A minibinder against a WD-repeat protein from Spiruromorpha

An arginine projects from the loop that follows the first strand of the target, a WD-repeat domain-containing protein from Spiruromorpha, placing a positive charge beside a largely hydrophobic site.

Target sequence: MPFIFLGTYRPLLKCFDVSDLSLKFSRGLDADVVKMAVLSEDYSKFVLLEEERYVEVHVAYGRYFRMRIPKFGHDMAFCHEVSDLYIVGNGSEIFRLNLEEGKFLAPLMTSSSSLTCCEFNRDHHLFICGTNDGRIEAWDHRDADRCAILDCAIRFQTNNR

Starting binder, 63 residues: SSEEEEAEDEKEIDELLASLAAPLARFVKAAGPGLKKAEFDVELPMRRPSRPPLRVRAFIFAN

Folding the sequences together gives this model.
């Protein structure tokens, strides 16, 4: 069932059901929402990136917790298999936050000075991120190993596993 | 009063956000079952000319 989340710079977040246009909730926030990732198939659990610096997890009844991330964040993606939230931003690190434990794992170190976006490819078990210098890094999220680097000239760097 | 103006602004914001739900829902339906997610930045004018436009970030999730 599709949902529409609307965030404003007041700050607040509203959620509408696409099927009947009903308002599911309206919540006041502590800061403006920059990015959002869904944690559950029914969209009742989700995480917000606020002011590029805070991760705020929500459950059906409201905010569950909020924490400051080590550097500015630009994008997030959630790995459902192990409950790890991957966060990329203005550093070379891919931060990994395990949401069941509420703790950061060791970061993954990319070859670029900052990262712009990210996503999981579940069919191939890949975490994919874009870099500020026009490359794409692919990582096998099961063993936290970099599989490939692609750029505008299309370069491939195989992961030795 | 300033309390009345703030209450009017809050009501207007609720109305403006609700007004986005229908067009965004039409976009989801037109995009079809392949759509997984989408993001939009939208600015909506407020009725009071002294107010800056309402900036809205929309996140759509579909399976």
């Amino acid at each position: 069932m599709p949902f529409i989340f609307l965030g404003t710079y007041r700050p607040l977040l509203k959620c509408f059901d696409v099927s009947d246009l009903s308002l599911k909730f309206s919540r006041g926030l502590d800061a403006d929402v920059v990015k959002m990732a869904v944690l559950s198939e029914d969209y009742s659990k989700f995480v917000l990136l606020e002011e590029e610096r805070y991760v705020e997890v929500h459950v059906a009844y409201g905010r569950y917790f909020r924490m400051r991330i080590p550097k500015f964040g630009h994008d997030m993606a959630f790995c459902h298999e192990v409950s790890d939230l991957y966060i990329v931003g203005n550093g070379s690190e891919i931060f990994r936050l395990n949401l069941e434990e509420g703790k950061f794992l060791a970061p993954l170190m990319t070859s670029s000075s900052s990262l712009t976006c990210c996503e999981f490819n579940r069919d191939h078990h890949l975490f994919i991120c874009g870099t500020n210098d026009g490359r794409i890094e692919a990582w096998d999220h099961r063993d936290a190993d970099r599989c490939a680097i692609l750029d505008c000239a299309i370069r491939f760097q195989t992961n030795n596993r | 009063s300033s309390e009345e103006e703030e209450a009017e602004d809050e009501k207007e914001i609720d109305e403006l956000l609700a007004s986005l739900a229908a067009p965004l829902a039409r976009f989801v339906k037109a995009a079809g079952p392949g759509l997984k997610k989408a993001e939009f930045d939208v600015e909506l004018p407020m009725r009071r000319p002294s107010r800056p436009p309402l900036r809205v970030r929309a996140f759509i999730f579909a399976n």

Every structure and binding outcome here was predicted by computer, and none was measured.

The binder's second strand paired with the target's first, making backbone hydrogen bonds to Phe3, Phe5 and Gly7. Its helix lay across target Ile4, Leu6 and Phe16 and reached the arginine, Arg10. Each mutant was made from, and compared with, the best design so far, the incumbent. All mutations were in the binder.

1. Leu54Phe and Phe61Tyr changed the binder's second strand. Leu54 had rested on target Thr8, while Phe61 had paired with target Phe3 and packed against Phe5, Met36, Val38 and Tyr43. The combination was predicted to be severely damaging. No reliable pose emerged, so neither a hydroxyl in greasy surroundings nor the extra bulk at position 54 could be singled out.

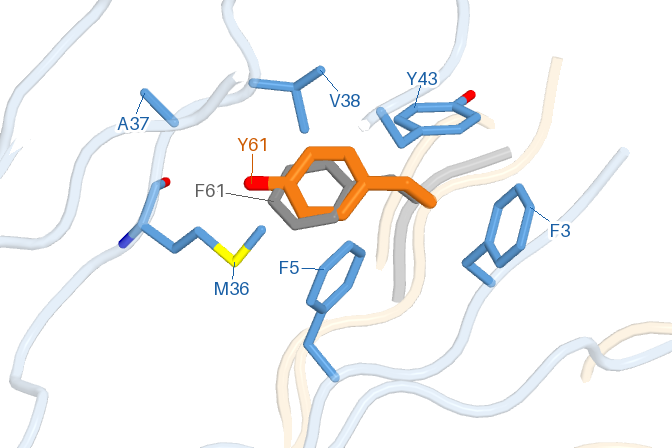
Phe61Tyr near target Phe3, Phe5, Met36, Val38 and Tyr43, with the old side chain gray, the new one orange and target residues blue. Throughout, dashed lines are the polar contacts of just the one model drawn; some don't hold up in repeat predictions, and the text doesn't count them.

2. Ala22Leu replaced a residue that grazed target Leu21, and Glu39Gln replaced the salt-bridge partner of target Lys35. Predicted affinity fell. Leu22 packed on target Leu21 and Gln39 stayed against Lys35, but the salt bridge was gone, as was the hydrogen bond from binder Arg57 to the target's Val34 backbone. Those polar losses may have outweighed the added packing.

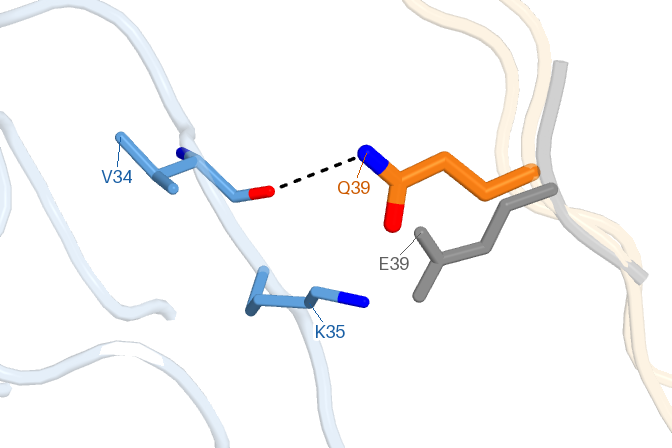
Glu39Gln beside target Val34 and Lys35.

3. Asp14Glu lengthened the acid paired with target Lys14. Alongside it, Arg57Phe replaced a side chain that hydrogen-bonded to target Tyr9 and the Val34 backbone. The modelled interaction got much weaker. Glu14 kept the salt bridge, and Phe57 kept the backbone pairing with target Gly7 while packing on Thr8, Tyr9, Leu13 and Val33. A phenyl ring cannot make arginine's hydrogen bonds, however, and the helix lost contacts with target Leu6 and Phe16, suggesting a wider disturbance that a new bond from binder Asp41 to Tyr9 did not offset.

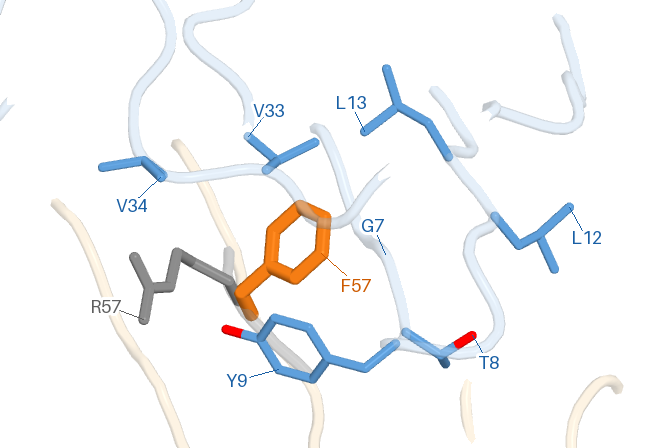
Arg57Phe among target Gly7, Thr8, Tyr9, Leu13, Val33 and Val34.

4. Glu5Asp altered a residue with no steady target contact, and Asn63Leu altered the last residue of the chain, which only brushed target Tyr43. The pair was predicted to be advantageous, and this mutant became the incumbent. Leu63 made a backbone hydrogen bond to target Met1 and packed on Phe3, Val38, Glu41 and Asp42. Asp5 still had no steady partner, so extended packing at the strand's end was the likelier explanation.

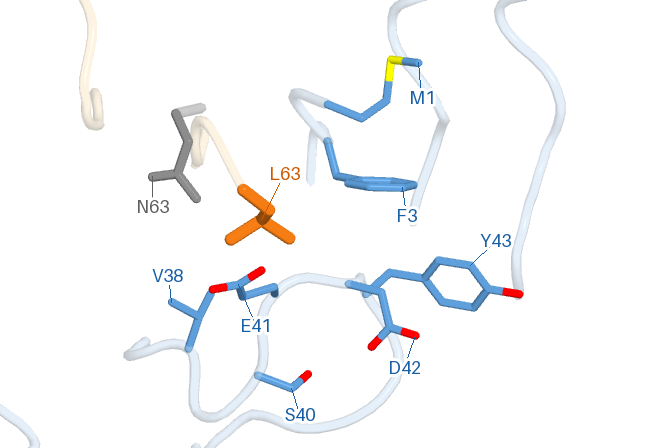
Asn63Leu near target Met1, Phe3, Val38, Glu41 and Asp42, with the old binder laid onto the new pose.

5. Leu17Ala shortened a helix residue lying on target Leu6 and Lys14, while Phe61Leu removed the ring set against target Phe5, Met36 and Val38. Predicted affinity dropped steeply. Ala17 touched target Lys14 and Phe16 but no longer Leu6, and binder Val28 left target Val18. Leu61 kept the same neighbours, though it may have filled the space less well. Both mutations plausibly reduced buried hydrophobic surface.

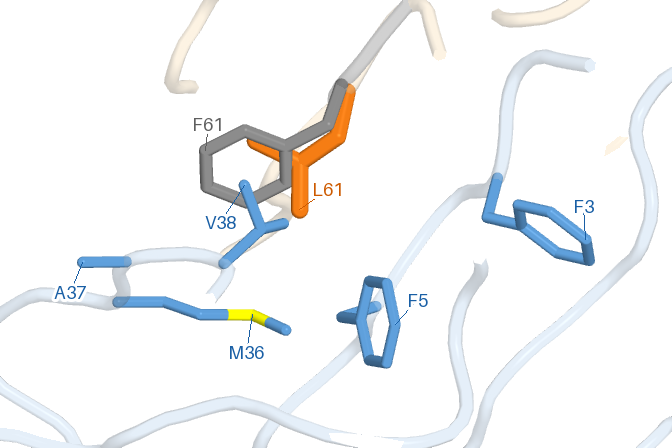
Phe61Leu against target Phe3, Phe5, Met36 and Val38.

6. Ala22Ile revisited the faint contact with target Leu21, and Phe61Val the packing on target Phe5, Met36 and Val38. Together they were expected to hurt badly. The complex could not be modelled with confidence. Every replacement of Phe61 so far had fared poorly, hinting that its plain aromatic ring suited the site, although each had come with another mutation.

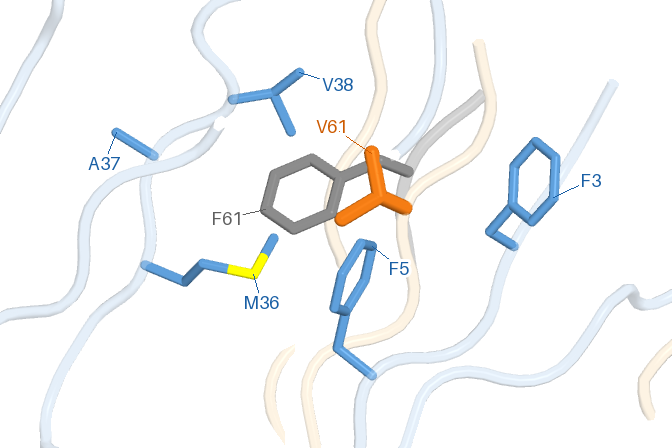
Phe61Val with target Phe3, Phe5, Met36 and Val38.

7. Ile13Tyr changed a residue packed on target Arg10. Phe59Val changed one that paired with the backbone of target Phe5 and covered Val33, Lys35 and Met36. This mutant was predicted to destabilize the complex greatly, and it gave no trustworthy pose. Valine may have been too short to cover that patch, but the tyrosine could also have contributed.

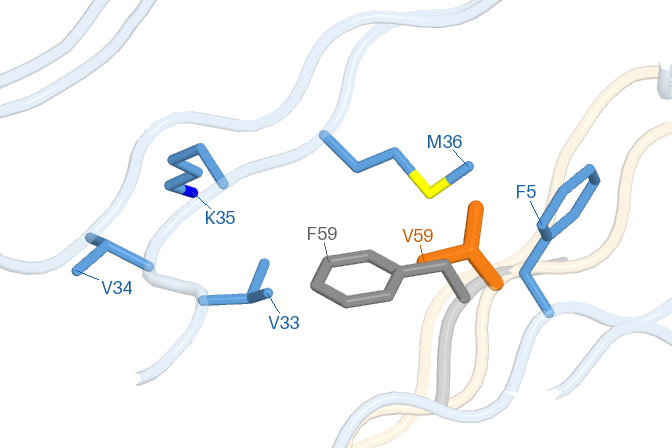
Phe59Val near target Phe5, Val33, Lys35 and Met36.

8. Leu20Val trimmed a contact with target Leu6, and Lys37Gly removed the side chain salt-bridged to target Glu119. The modelled interaction weakened sharply. Val20 still reached Leu6, but Gly37 had no steady contact, and binder Ala18 lost target Phe16 while binder Phe59 gained Phe5. Besides deleting a charge pair, glycine may have loosened the binder's first strand.

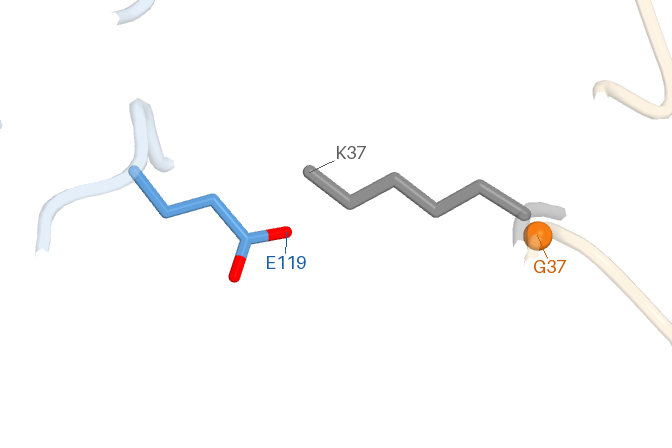
Lys37Gly opposite target Glu119.

9. Ile13Glu put an acid where isoleucine had packed on target Arg10, and Leu35Phe changed a loop residue with no steady target contact. Predicted affinity rose, and both mutations were carried forward. Glu13 formed a salt bridge with Arg10, as did binder Asp14, and binder Glu10 packed against it. Binder Ile60 also gained target Ile4, though Leu63 lost Asp42. With Phe35 still outside the interface, charge complementarity around the arginine was the probable cause.

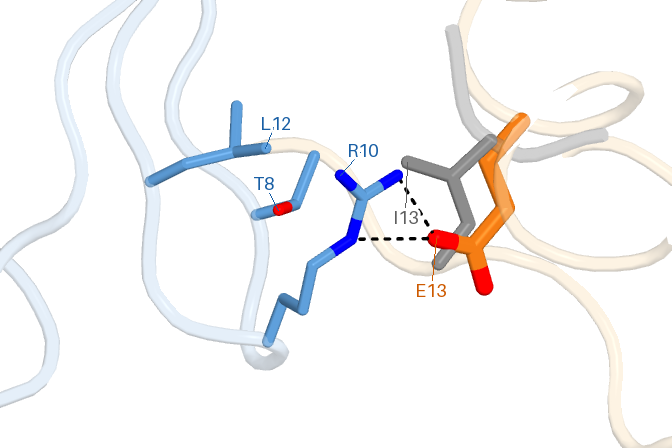
Ile13Glu beside target Thr8, Arg10 and Leu12.

10. Glu10Asp shortened a residue resting on target Arg10, while Phe59His changed the ring over target Val33, Lys35 and Met36. The predicted damage was large. Asp10 hardly reached the arginine, although binder Glu13 now packed on it. His59 retained its backbone pairing but lost Val33. A smaller, more polar ring probably suited this patch poorly, and the shorter acid may have added to the cost.

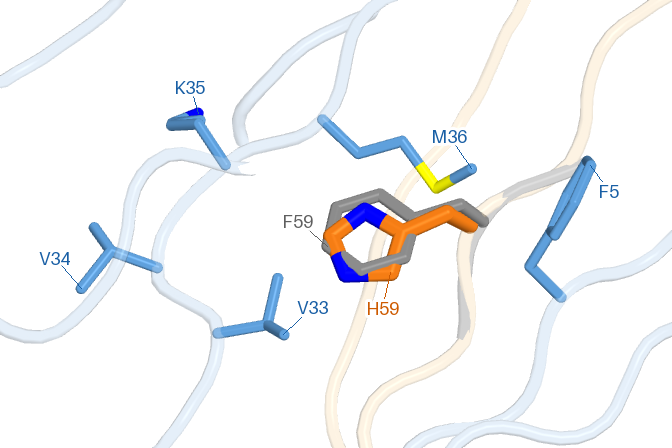
Phe59His with target Phe5, Val33, Lys35 and Met36.

11. Ala58Val enlarged a residue that skimmed target Phe5 and Leu6, and Phe59Trp enlarged its neighbour on target Val33, Lys35 and Met36. The pair was predicted to be tolerated, with essentially no change, so the incumbent stayed. Val58 packed on Leu6, Trp59 added Phe5 to the earlier contacts, and binder Leu63 regained target Asp42. There was apparently room for a larger aromatic, though the extra contacts brought no evident benefit.

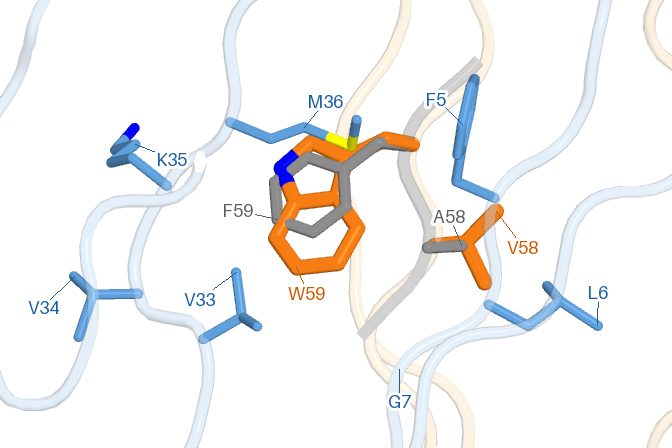
Phe59Trp and Ala58Val near target Phe5, Leu6, Val33, Lys35 and Met36.

12. Leu17Met and Ala21Lys altered the helix face, where Leu17 had lain on target Leu6, Thr8 and Lys14, and Ala21 on target Phe16. Predicted affinity fell a long way, and no dependable pose was found. A long, charged lysine may not have fitted where alanine met the ring, but its effect could not be separated from the methionine's.

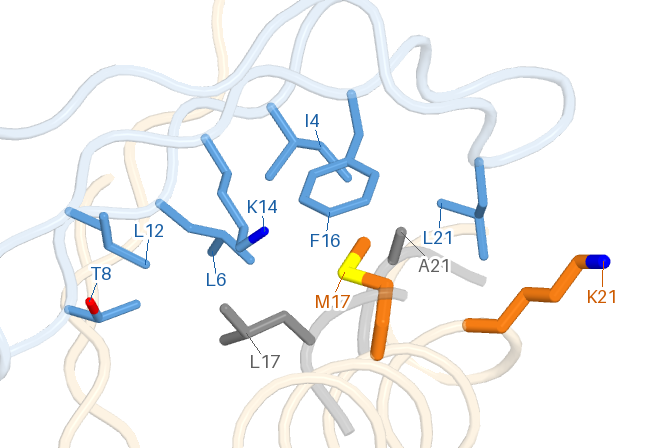
Leu17Met and Ala21Lys facing target Leu6, Thr8, Lys14 and Phe16.

13. Glu10Leu replaced an acid packed on target Arg10, and Ala18Val enlarged a residue touching target Phe16. The modelled interaction got stronger, making this the new incumbent. Both new side chains kept those partners, presumably offering more nonpolar surface to the arginine's aliphatic stem and the phenyl ring. Binder Glu6 gained a salt bridge to Arg10 as Asp14 lost its own, along with its packing on target Lys14. Binder Lys29 packed on target Ser19 and hydrogen-bonded to its backbone. Neither mutation could be credited alone.

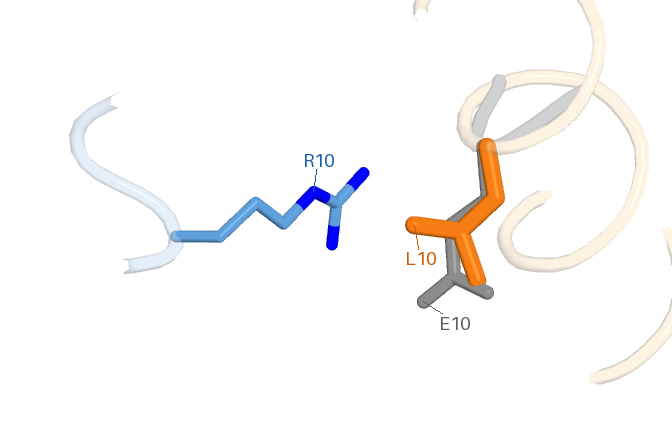
Glu10Leu beside target Arg10.

14. Glu13Arg and Asp14Tyr replaced the acids paired with target Arg10 and Lys14, respectively. These mutations were predicted to destabilize the complex severely. Arg13 scarcely contacted target Tyr9 and Arg10, and Tyr14 merely packed on Lys14. Binder Leu10, Lys29 and Ala62 also lost packing contacts. Removing both salt bridges while bringing a positive charge toward a basic patch was the likely reason.

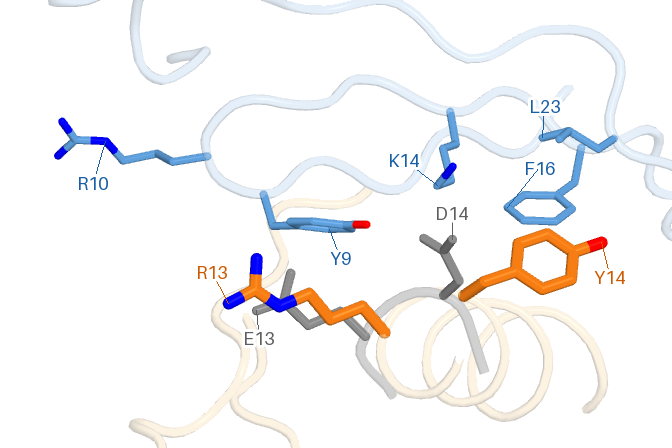
Glu13Arg and Asp14Tyr near target Tyr9, Arg10 and Lys14.

15. Val56Arg and Ile60Phe changed strand residues that packed on target Leu6 and Ile4, respectively. The mutant was expected to hurt binding greatly, and its placement on the target was uncertain. A charge against Leu6 would be costly to bury, and a ring might have crowded Ile4, so either could have been responsible.

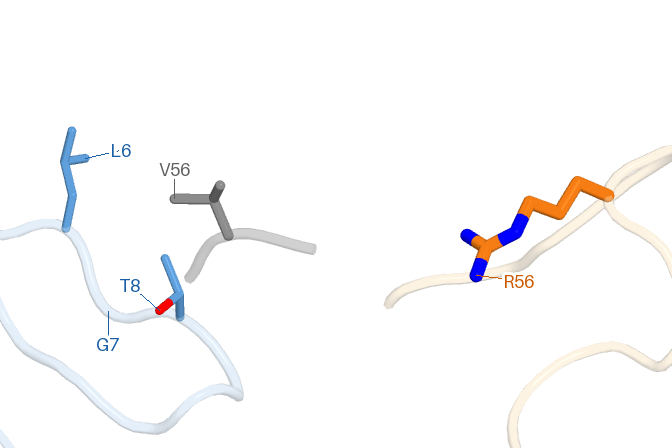
Val56Arg near target Leu6, Gly7 and Thr8, with the mutant laid onto the earlier design's pose.

16. Leu17Tyr and Leu24Phe put aromatics in place of helix leucines, the first on target Leu6, Thr8 and Lys14, the second on target Ile4. The modelled interaction became far weaker. Phe24 stayed on Ile4, but Tyr17 and binder Leu20 both lost Leu6, and binder Val28 lost target Val18. Target Arg10 lost its salt bridge with binder Glu6 and ended up near the like-charged binder Arg51. The bulkier rings probably shifted the helix.

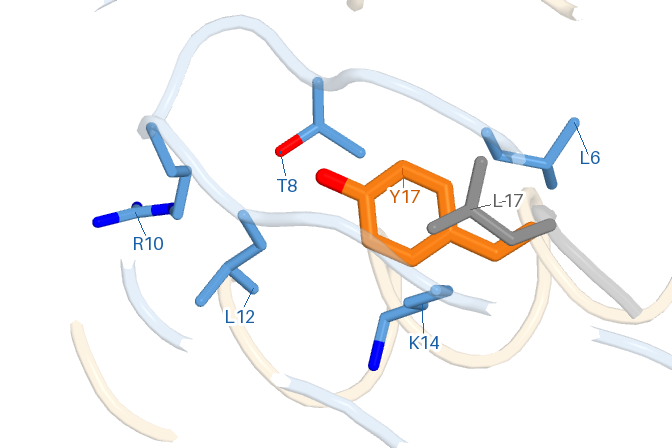
Leu17Tyr among target Leu6, Thr8, Arg10, Leu12 and Lys14.

17. Val56Asn made the contact with target Leu6 polar, and Phe59Trp again enlarged the ring over target Val33, Lys35 and Met36. This combination was predicted to be highly damaging and yielded no credible pose. Tryptophan had been tolerated in mutant 11, albeit with Val58 and an earlier incumbent, so suspicion fell mainly on placing an amide against the hydrophobic Leu6.

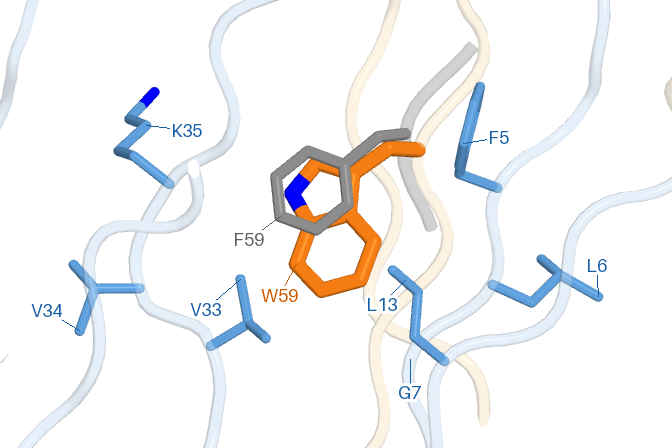
Phe59Trp near target Phe5, Val33, Val34 and Lys35.

Mutant 13 was the best design overall. It carried Glu5Asp, Glu10Leu, Ile13Glu, Ala18Val, Leu35Phe and Asn63Leu, had a confidently modelled interface, and was predicted to bind far more strongly than the starting design.

Final binder: SSEEDEAEDLKEEDELLVSLAAPLARFVKAAGPGFKKAEFDVELPMRRPSRPPLRVRAFIFAL

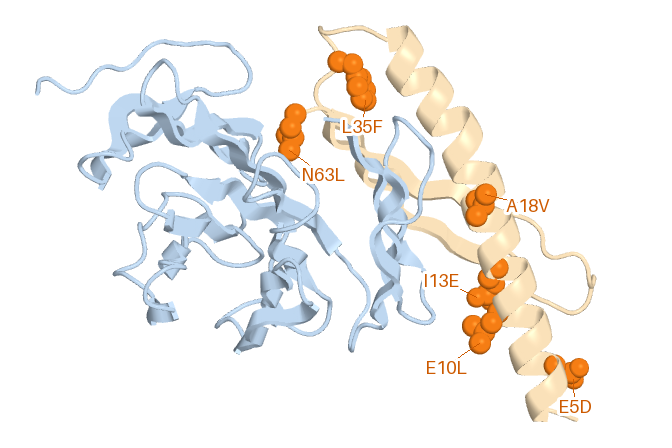
The whole final complex, with the target pale blue, the binder pale orange and side chains that differ from the start as orange spheres.

For this target, the predictions favor a binder strand that pairs with target Phe3, Phe5 and Gly7 and carries hydrophobic side chains on both faces. On one face they favor phenylalanine at binder position 61 and a large aromatic at 59, covering the target's Val33 to Val38 stretch. On the other they favor aliphatic residues at 56 and 60, against target Leu6 and Ile4. Binder Arg57 supplies a hydrogen bond at one end of this pairing, and Leu63 adds packing at the other. Along the helix, they favor leucines at 17, 20 and 24, with valine at 18 and alanine at 21 against target Phe16.

Around that core, the predictions favor acids facing the target's basic residues: binder Glu6 and Glu13 for Arg10, with Leu10 packed alongside, Asp14 for Lys14, and Glu39 for Lys35. They argue against positive charge near target Arg10, polar groups against Leu6, smaller residues at binder positions 59 and 61, aromatics at 17 and 24, and glycine at 37. Because the mutations came in pairs, each of these preferences remains an inference.